# A nanobody against the delta subunit of 2-oxoglutarate ferredoxin oxidoreductase

The starting design was a 120-residue nanobody (VHH), set against helices and adjoining loops of the delta subunit of a bacterial 2-oxoglutarate ferredoxin oxidoreductase. All structures and outcomes described here were computed, not measured.

Target sequence: MAQVTFNEERCKGCELCVSVCPKKILRMADRFNSKGYRPAEISDQSQCIGCTFCARMCPDVVIEVYK

Starting design: DVQLVESGGGLVQAGGSLRLSCAASGFTLSDYYEYWGRQAPGKGREWVSGINDDGSEIYYASSVKGRFTISRDNAKNTLYLQMNNLKPEDTALYYCVKLTWDDDSYQIVWGQGTQVTVSS

In silico complex, binder last:
Amino acid sequence: MAQVTFNEERCKGCELCVSVCPKKILRMADRFNSKGYRPAEISDQSQCIGCTFCARMCPDVVIEVYK
Amino acid sequence: DVQLVESGGGLVQAGGSLRLSCAASGFTLSDYYEYWGRQAPGKGREWVSGINDDGSEIYYASSVKGRFTISRDNAKNTLYLQMNNLKPEDTALYYCVKLTWDDDSYQIVWGQGTQVTVSS
Repeated sequence: MAQVTFNEERCKGCELCVSVCPKKILRMADRFNSKGYRPAEISDQSQCIGCTFCARMCPDVVIEVYK
Repeated sequence: DVQLVESGGGLVQAGGSLRLSCAASGFTLSDYYEYWGRQAPGKGREWVSGINDDGSEIYYASSVKGRFTISRDNAKNTLYLQMNNLKPEDTALYYCVKLTWDDDSYQIVWGQGTQVTVSS
């Protein structure tokens, strides 16, 4: 089972990672980071298939995927 | 093999328009997403727009909403980016990206890019 972690302070809320997830398990949080952006988060780690699209596409290096 | 070739870039005055094309070849039937990104010299990548395989999900970065339109011509297997009201800050190398997957294969294919230069 893959684990996805987020460096929320790097996130600028672009929502790209939400759009690239084949399992549609990423979302923007209902909170703000210290720079005023809604950071990305994962709603169900158990559904992650380990494709790494989110990490590879993120322009702000917010996301890491551990298998 | 999937190959992506961009075209339509060039030099344009501020306020002008360009239409970029991204022709895909070697494409096989699978689930996919397609995106336009751009990179100005000495700066990081910026994701501009995306569209899923049947067009039911479309994405725009806030910096380009209302000015850029993504579309696809399935008969030509070609992705487009219509860029209107161009500004000097839109100057960048524009490239297309295709994300494809099946049961156990997750691939990202990158185009080489086409240069867009907007003069003031």

Numbering is sequential along each chain, without an antibody scheme. All three binding loops (CDRs) reached the target. The binder's CDR1 lay on target Leu16, Ser19, Val20 and Met57, while CDR2 met Cys14 and Lys24. CDR3 covered a largely hydrophobic surface that included Pro22, Ile49, Phe53 and Met57. From the framework, binder Trp47 rested on target Leu16, Met57 and Pro59.

Each candidate made one replacement in the incumbent, the best design up to that point.

## CDR3 and the periphery of the site

Tyr106Gly removed a CDR3 side chain that lay against target Ile49, Cys51 and Phe53. Carrying it, the binder was predicted to bind worse than the incumbent, and it could not be placed reliably on the target. Glycine offers no ring for packing and makes a loop more flexible, either of which may have mattered.

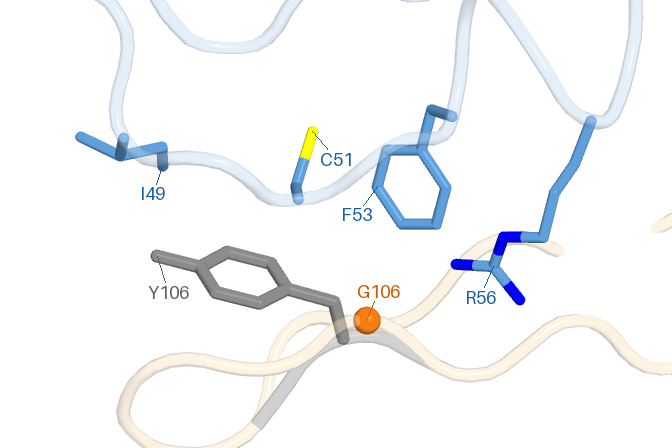
Tyr106Gly near target Ile49, Cys51, Phe53 and Arg56, with the old side chain in gray, the new residue in orange and the target's residues in blue. Only one of the repeated predictions is pictured each time, with dashes for its possible hydrogen bonds; the discussion ignores those that don't recur across predictions.

Leu29Asp changed a CDR1 residue with no lasting contact to the target. Grafting it onto the incumbent improved the predicted grip, and it was carried forward. Asp29 did not engage the target either, so its contacts do not explain the gain.

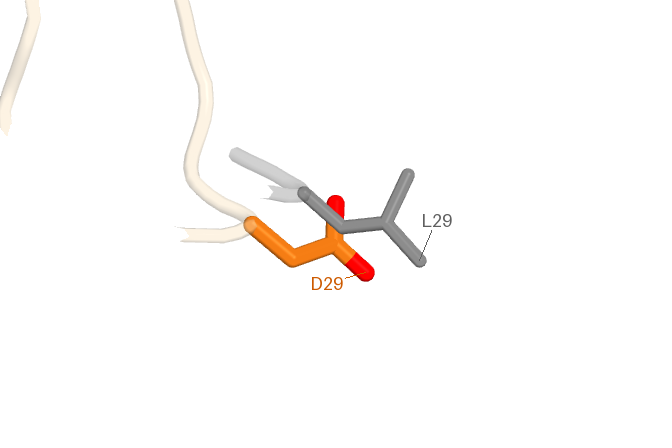
Leu29Asp, with no target residue near enough to be drawn.

Tyr106Ser put a small polar residue in place of the ring on target Ile49, Cys51 and Phe53. Predicted affinity was diminished versus the incumbent. Ser106 touched Cys51 and Phe53 and hydrogen-bonded to the Cys51 backbone, but it no longer reached Ile49, and binder Tyr59 came off target Leu16. The new bond apparently could not make up for the ring.

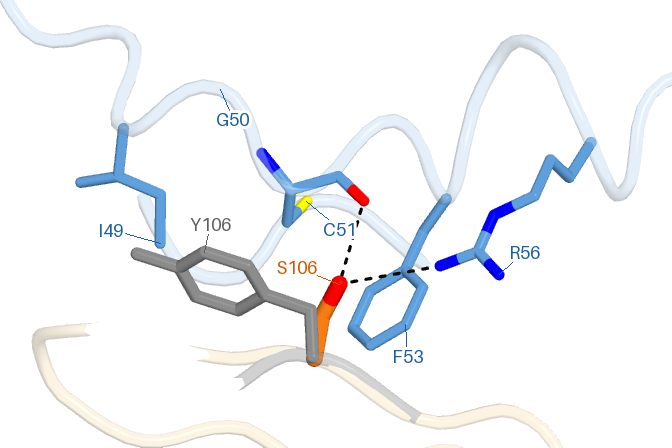
Tyr106Ser beside target Ile49, Gly50, Cys51, Phe53 and Arg56.

Gln107Glu added a negative charge to a CDR3 residue that only grazed target Phe53. The expected effect on affinity was strongly detrimental. No dependable pose emerged, and so slight an original contact leaves the size of the loss unexplained.

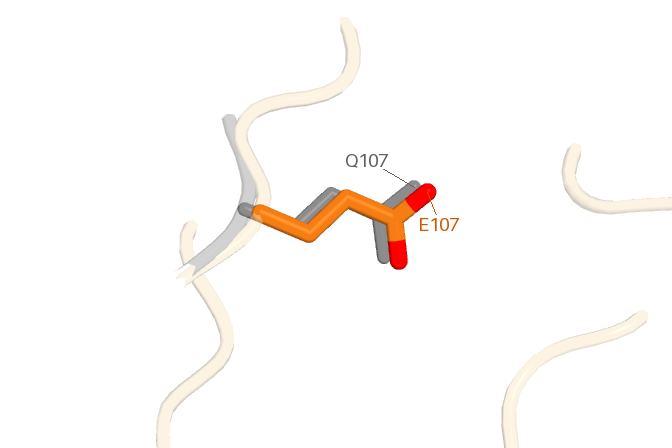
Gln107Glu laid onto the earlier design's pose, with no target residue near enough to be drawn.

## The surface around target Val20 and Met57

Tyr35Glu replaced a CDR1 ring that nestled among target Leu16, Val20 and Met57 and hydrogen-bonded to Ser19 and to the backbones of Ser19 and Val20. Following this replacement, the binder was predicted to bind far more weakly, and its placement became uncertain. Glutamate probably lost the ring's packing while bringing a charge among nonpolar side chains, where shedding its surrounding water is costly.

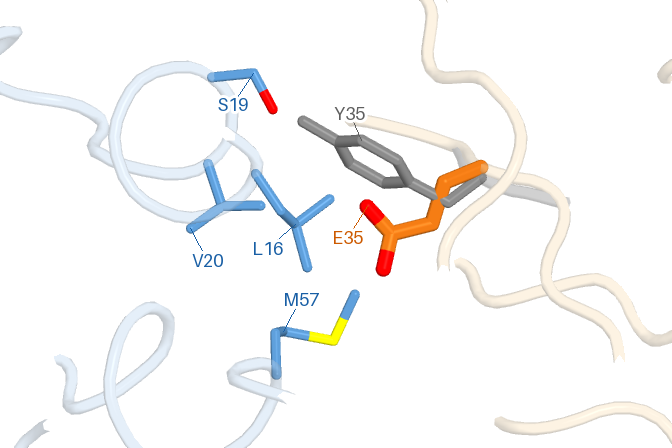
Tyr35Glu laid onto the earlier design's pose, with target Leu16, Ser19, Val20 and Met57.

Ile108Asp altered a CDR3 residue that sat against target Phe53, Arg56 and Met57. With it, the binder was modelled as binding much worse than the incumbent and had no well-defined pose. Aspartate can pair with arginine, but any such attraction seems to have counted for less than isoleucine's close hydrophobic fit.

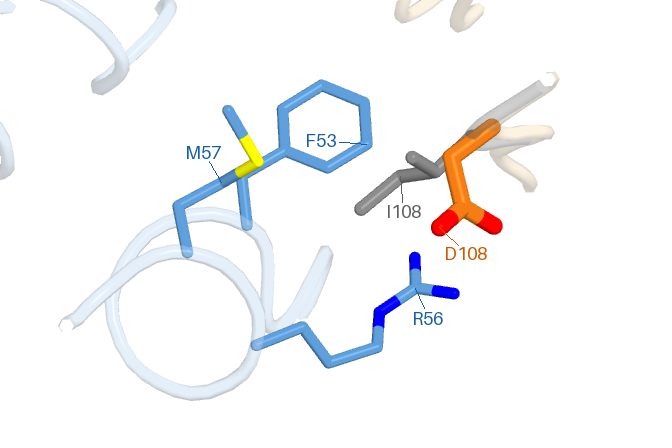
Ile108Asp laid onto the earlier design's pose, with target Phe53, Arg56 and Met57.

Leu99Tyr enlarged a CDR3 side chain in contact with target Val20, Phe53 and Met57. Grafting it onto the incumbent greatly loosened the computed grip. The complex was too uncertain to read contacts from, but a space suited to leucine may not accommodate a longer, rigid ring with a polar tip.

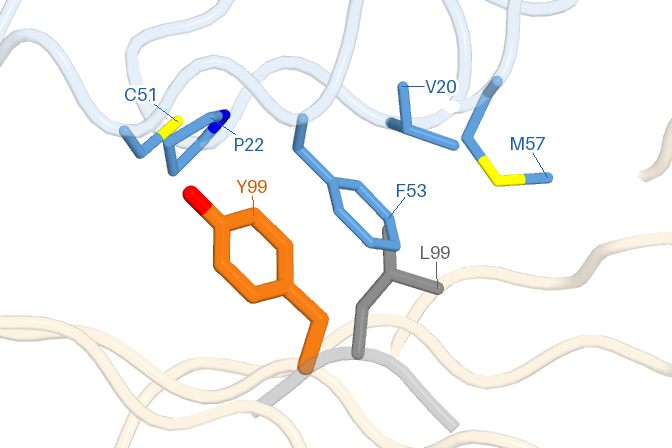
Leu99Tyr among target Val20, Pro22, Cys51, Phe53 and Met57.

Ile108Trp exchanged the isoleucine on target Phe53, Arg56 and Met57 for a large aromatic residue. Predicted affinity fell far below the incumbent's, with no reliable pose. Tryptophan is largely hydrophobic, so this position probably depended on size and shape as well as nonpolar character.

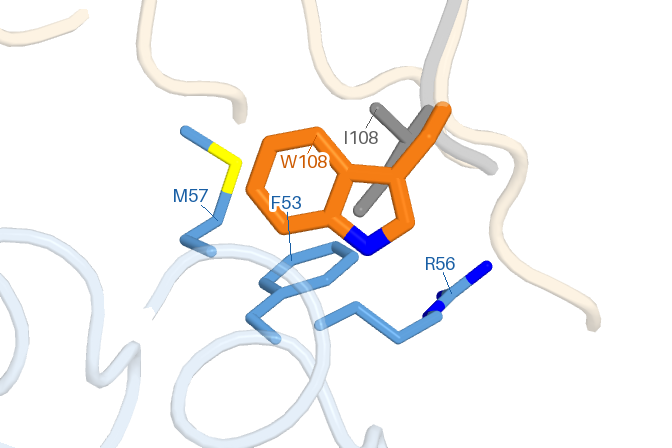
Ile108Trp laid onto the earlier design's pose, with target Phe53, Arg56 and Met57.

## CDR1 and CDR2 along target Cys14 to Lys24

Tyr33Phe took the hydroxyl off a CDR1 ring resting on target Val20. The computed effect on affinity was detrimental. Phe33 merely brushed target Ser19. Binder Tyr32 gained contacts with target Val20 and Pro22, but binder Trp47 lost its hold on Met57 and Pro59, including a hydrogen bond to the Met57 backbone. A polar tip at position 33 may have helped to seat the binder.

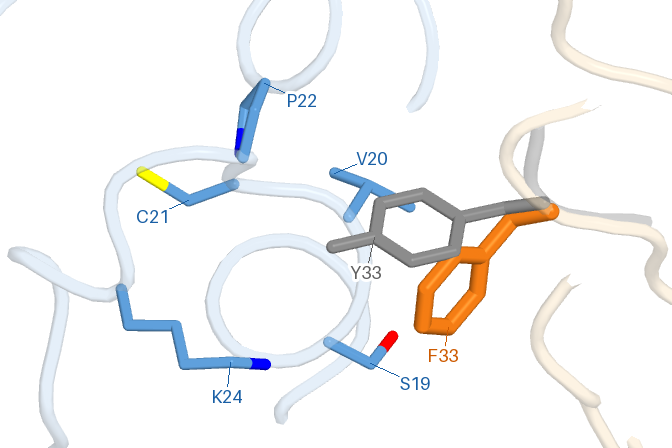
Tyr33Phe beside target Ser19, Val20, Cys21, Pro22 and Lys24.

Glu57Arg reversed the charge of a CDR2 residue that formed a salt bridge with target Lys24. After this change, the binder was expected to bind far more weakly. No trustworthy pose was obtained; the likely cause was that an attraction to the lysine became a repulsion.

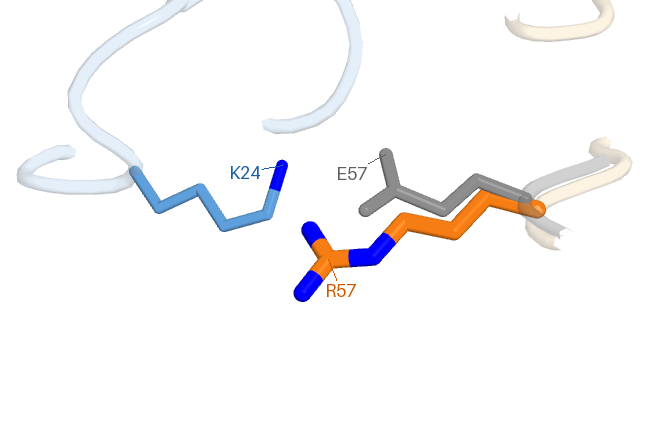
Glu57Arg laid onto the earlier design's pose, with target Lys24.

Tyr59Glu replaced a CDR2 tyrosine that hydrogen-bonded to the backbone of target Cys14 and lay along Glu15, Leu16 and Ser19. Carrying it, the binder was predicted to bind far worse than the incumbent, and its position was unresolved. Glutamate presumably gave up both the ring's packing and a hydrogen-bond donor, and may have been repelled by target Glu15.

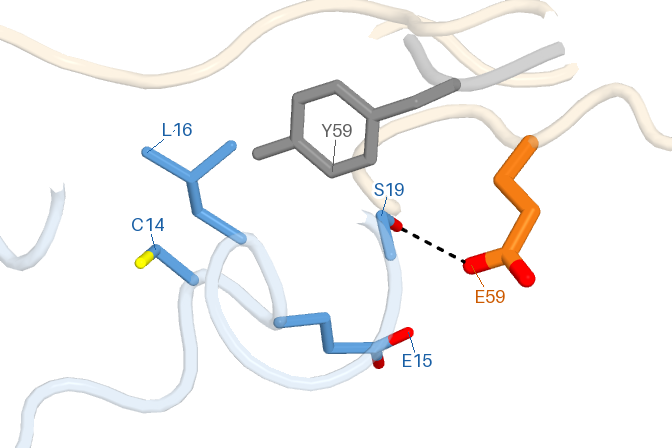
Tyr59Glu beside target Cys14, Glu15, Leu16 and Ser19.

Tyr33Arg put a long, positive side chain in place of the ring on target Val20. Grafting it onto the incumbent improved the modelled grip, and it was kept alongside Leu29Asp. Arg33 still touched Val20 and added a hydrogen bond to the target's Ser19 backbone, while binder Tyr106 gained contact with target Gly50. Arginine and tyrosine can both donate hydrogen bonds, unlike phenylalanine, and arginine's flexible reach may have positioned its donor better.

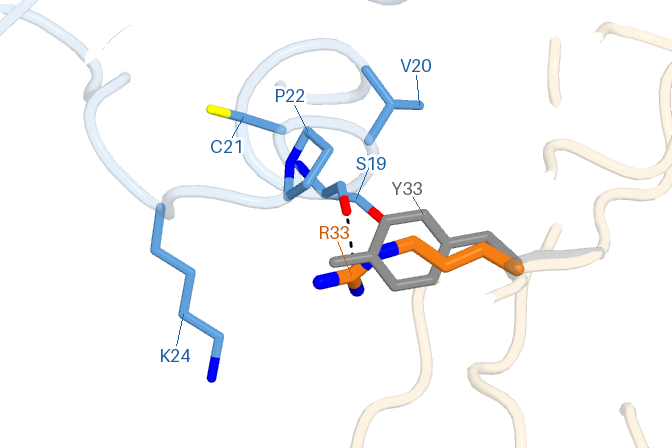
Tyr33Arg beside target Ser19, Val20, Cys21, Pro22 and Lys24.

## The side chains around target Phe53

Tyr106Leu changed a residue that now covered target Ile49, Gly50, Cys51 and Phe53 and hydrogen-bonded through its own backbone to Arg56. Predicted affinity was sharply diminished versus the incumbent. Leu106 retained only Cys51, although binder Arg45 gained a hydrogen bond to the target's Arg56 backbone. A branched aliphatic group apparently could not span this patch as a flat ring did.

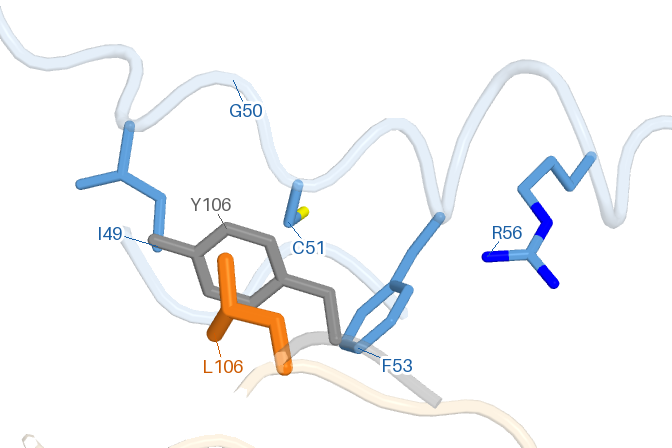
Tyr106Leu beside target Ile49, Gly50, Cys51, Phe53 and Arg56.

Tyr106Phe removed only the hydroxyl from that same tyrosine on target Ile49, Gly50, Cys51 and Phe53. The expected effect on affinity was beneficial, and this candidate became the incumbent. Phe106 kept Ile49, Cys51, Phe53 and the backbone bond to Arg56. Elsewhere, binder Tyr32 settled on target Val20 and Pro22, while binder Arg33 left Val20 and binder Trp101 left Phe53. Together, the variants at 106 suggest that the ring was the useful part, though the gain may also reflect these neighboring shifts.

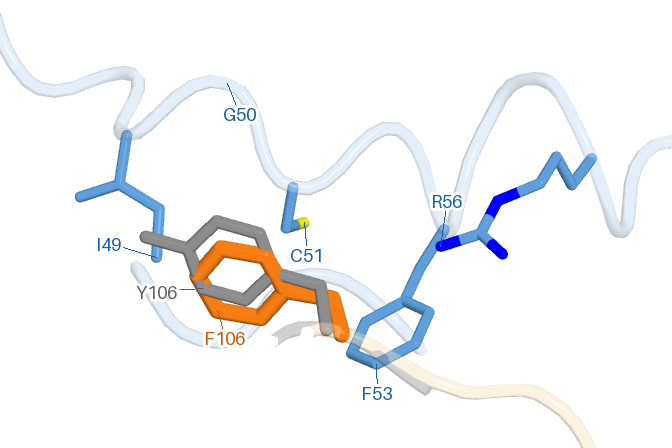
Tyr106Phe beside target Ile49, Gly50, Cys51, Phe53 and Arg56.

Ile108Leu moved the branch point of the side chain touching target Phe53, Arg56 and Met57. Following it, the binder was predicted to bind much more weakly, with no clear placement. Leucine matches isoleucine in size and is similarly hydrophobic, which points to exact shape, or its influence on the backbone, as the requirement.

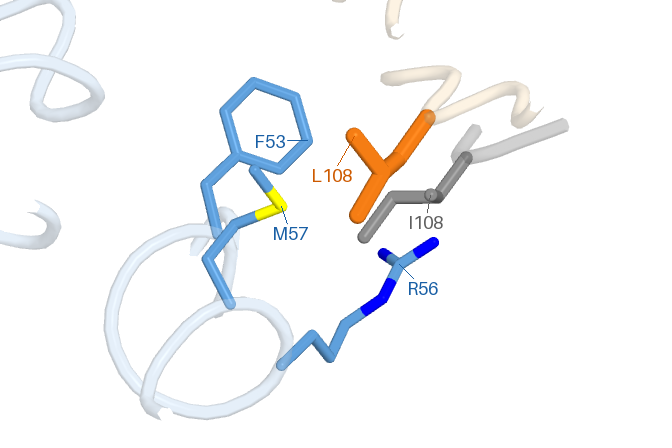
Ile108Leu beside target Phe53, Arg56 and Met57.

Tyr32Ile replaced the CDR1 tyrosine that now lay on target Val20, Pro22 and Phe53 and hydrogen-bonded to the Val20 backbone. Carrying it, the binder was computed to bind far worse than the incumbent. Ile32 made no consistent contact, probably because it lacked tyrosine's reach and hydroxyl.

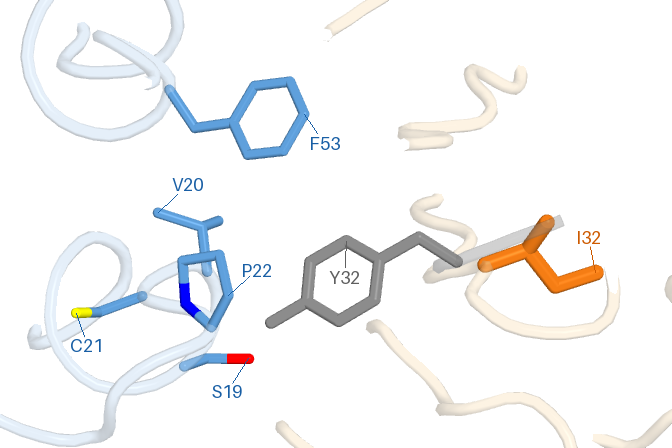
Tyr32Ile near target Ser19, Val20, Cys21, Pro22 and Phe53.

## The interface as a whole

The best design carried Leu29Asp, Tyr33Arg and Tyr106Phe. It was predicted to bind far better than the start, and its interface was modelled with confidence.

Final design: DVQLVESGGGLVQAGGSLRLSCAASGFTDSDYREYWGRQAPGKGREWVSGINDDGSEIYYASSVKGRFTISRDNAKNTLYLQMNNLKPEDTALYYCVKLTWDDDSFQIVWGQGTQVTVSS

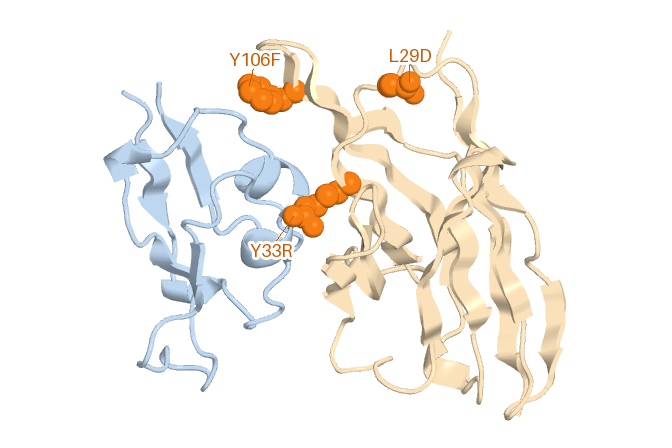
The final complex, with the target in pale blue, the binder in pale orange and the side chains that differ from the start as orange spheres.

The predictions favored a closely fitted hydrophobic cover over target Val20, Phe53 and Met57. On the binder, that meant leucine at 99, isoleucine specifically at 108, and an aromatic ring at 106, preferably phenylalanine, extending to target Ile49 and Cys51. Binder Trp47, Val97 and Trp101 also supplied packing but were never varied.

Along target Cys14 to Lys24, the predictions favored binder tyrosines at 32, 35 and 59, each combining packing with a hydrogen bond to the target backbone. They also favored binder Glu57 opposite Lys24, and Arg33 reaching the Ser19 backbone despite lying near that same lysine. Away from the contacts, aspartate was preferred to leucine at binder position 29, for reasons that remained unclear.

The changes to avoid, on this computed evidence, were acidic residues at binder positions 35, 59, 107 and 108, a positive charge at 57, extra bulk at 99 or 108, phenylalanine at 33, and loss of the ring at 32 or 106. Even leucine for isoleucine at 108 was strongly disfavored, suggesting that this surface needs the shape of a side chain matched as carefully as its chemistry.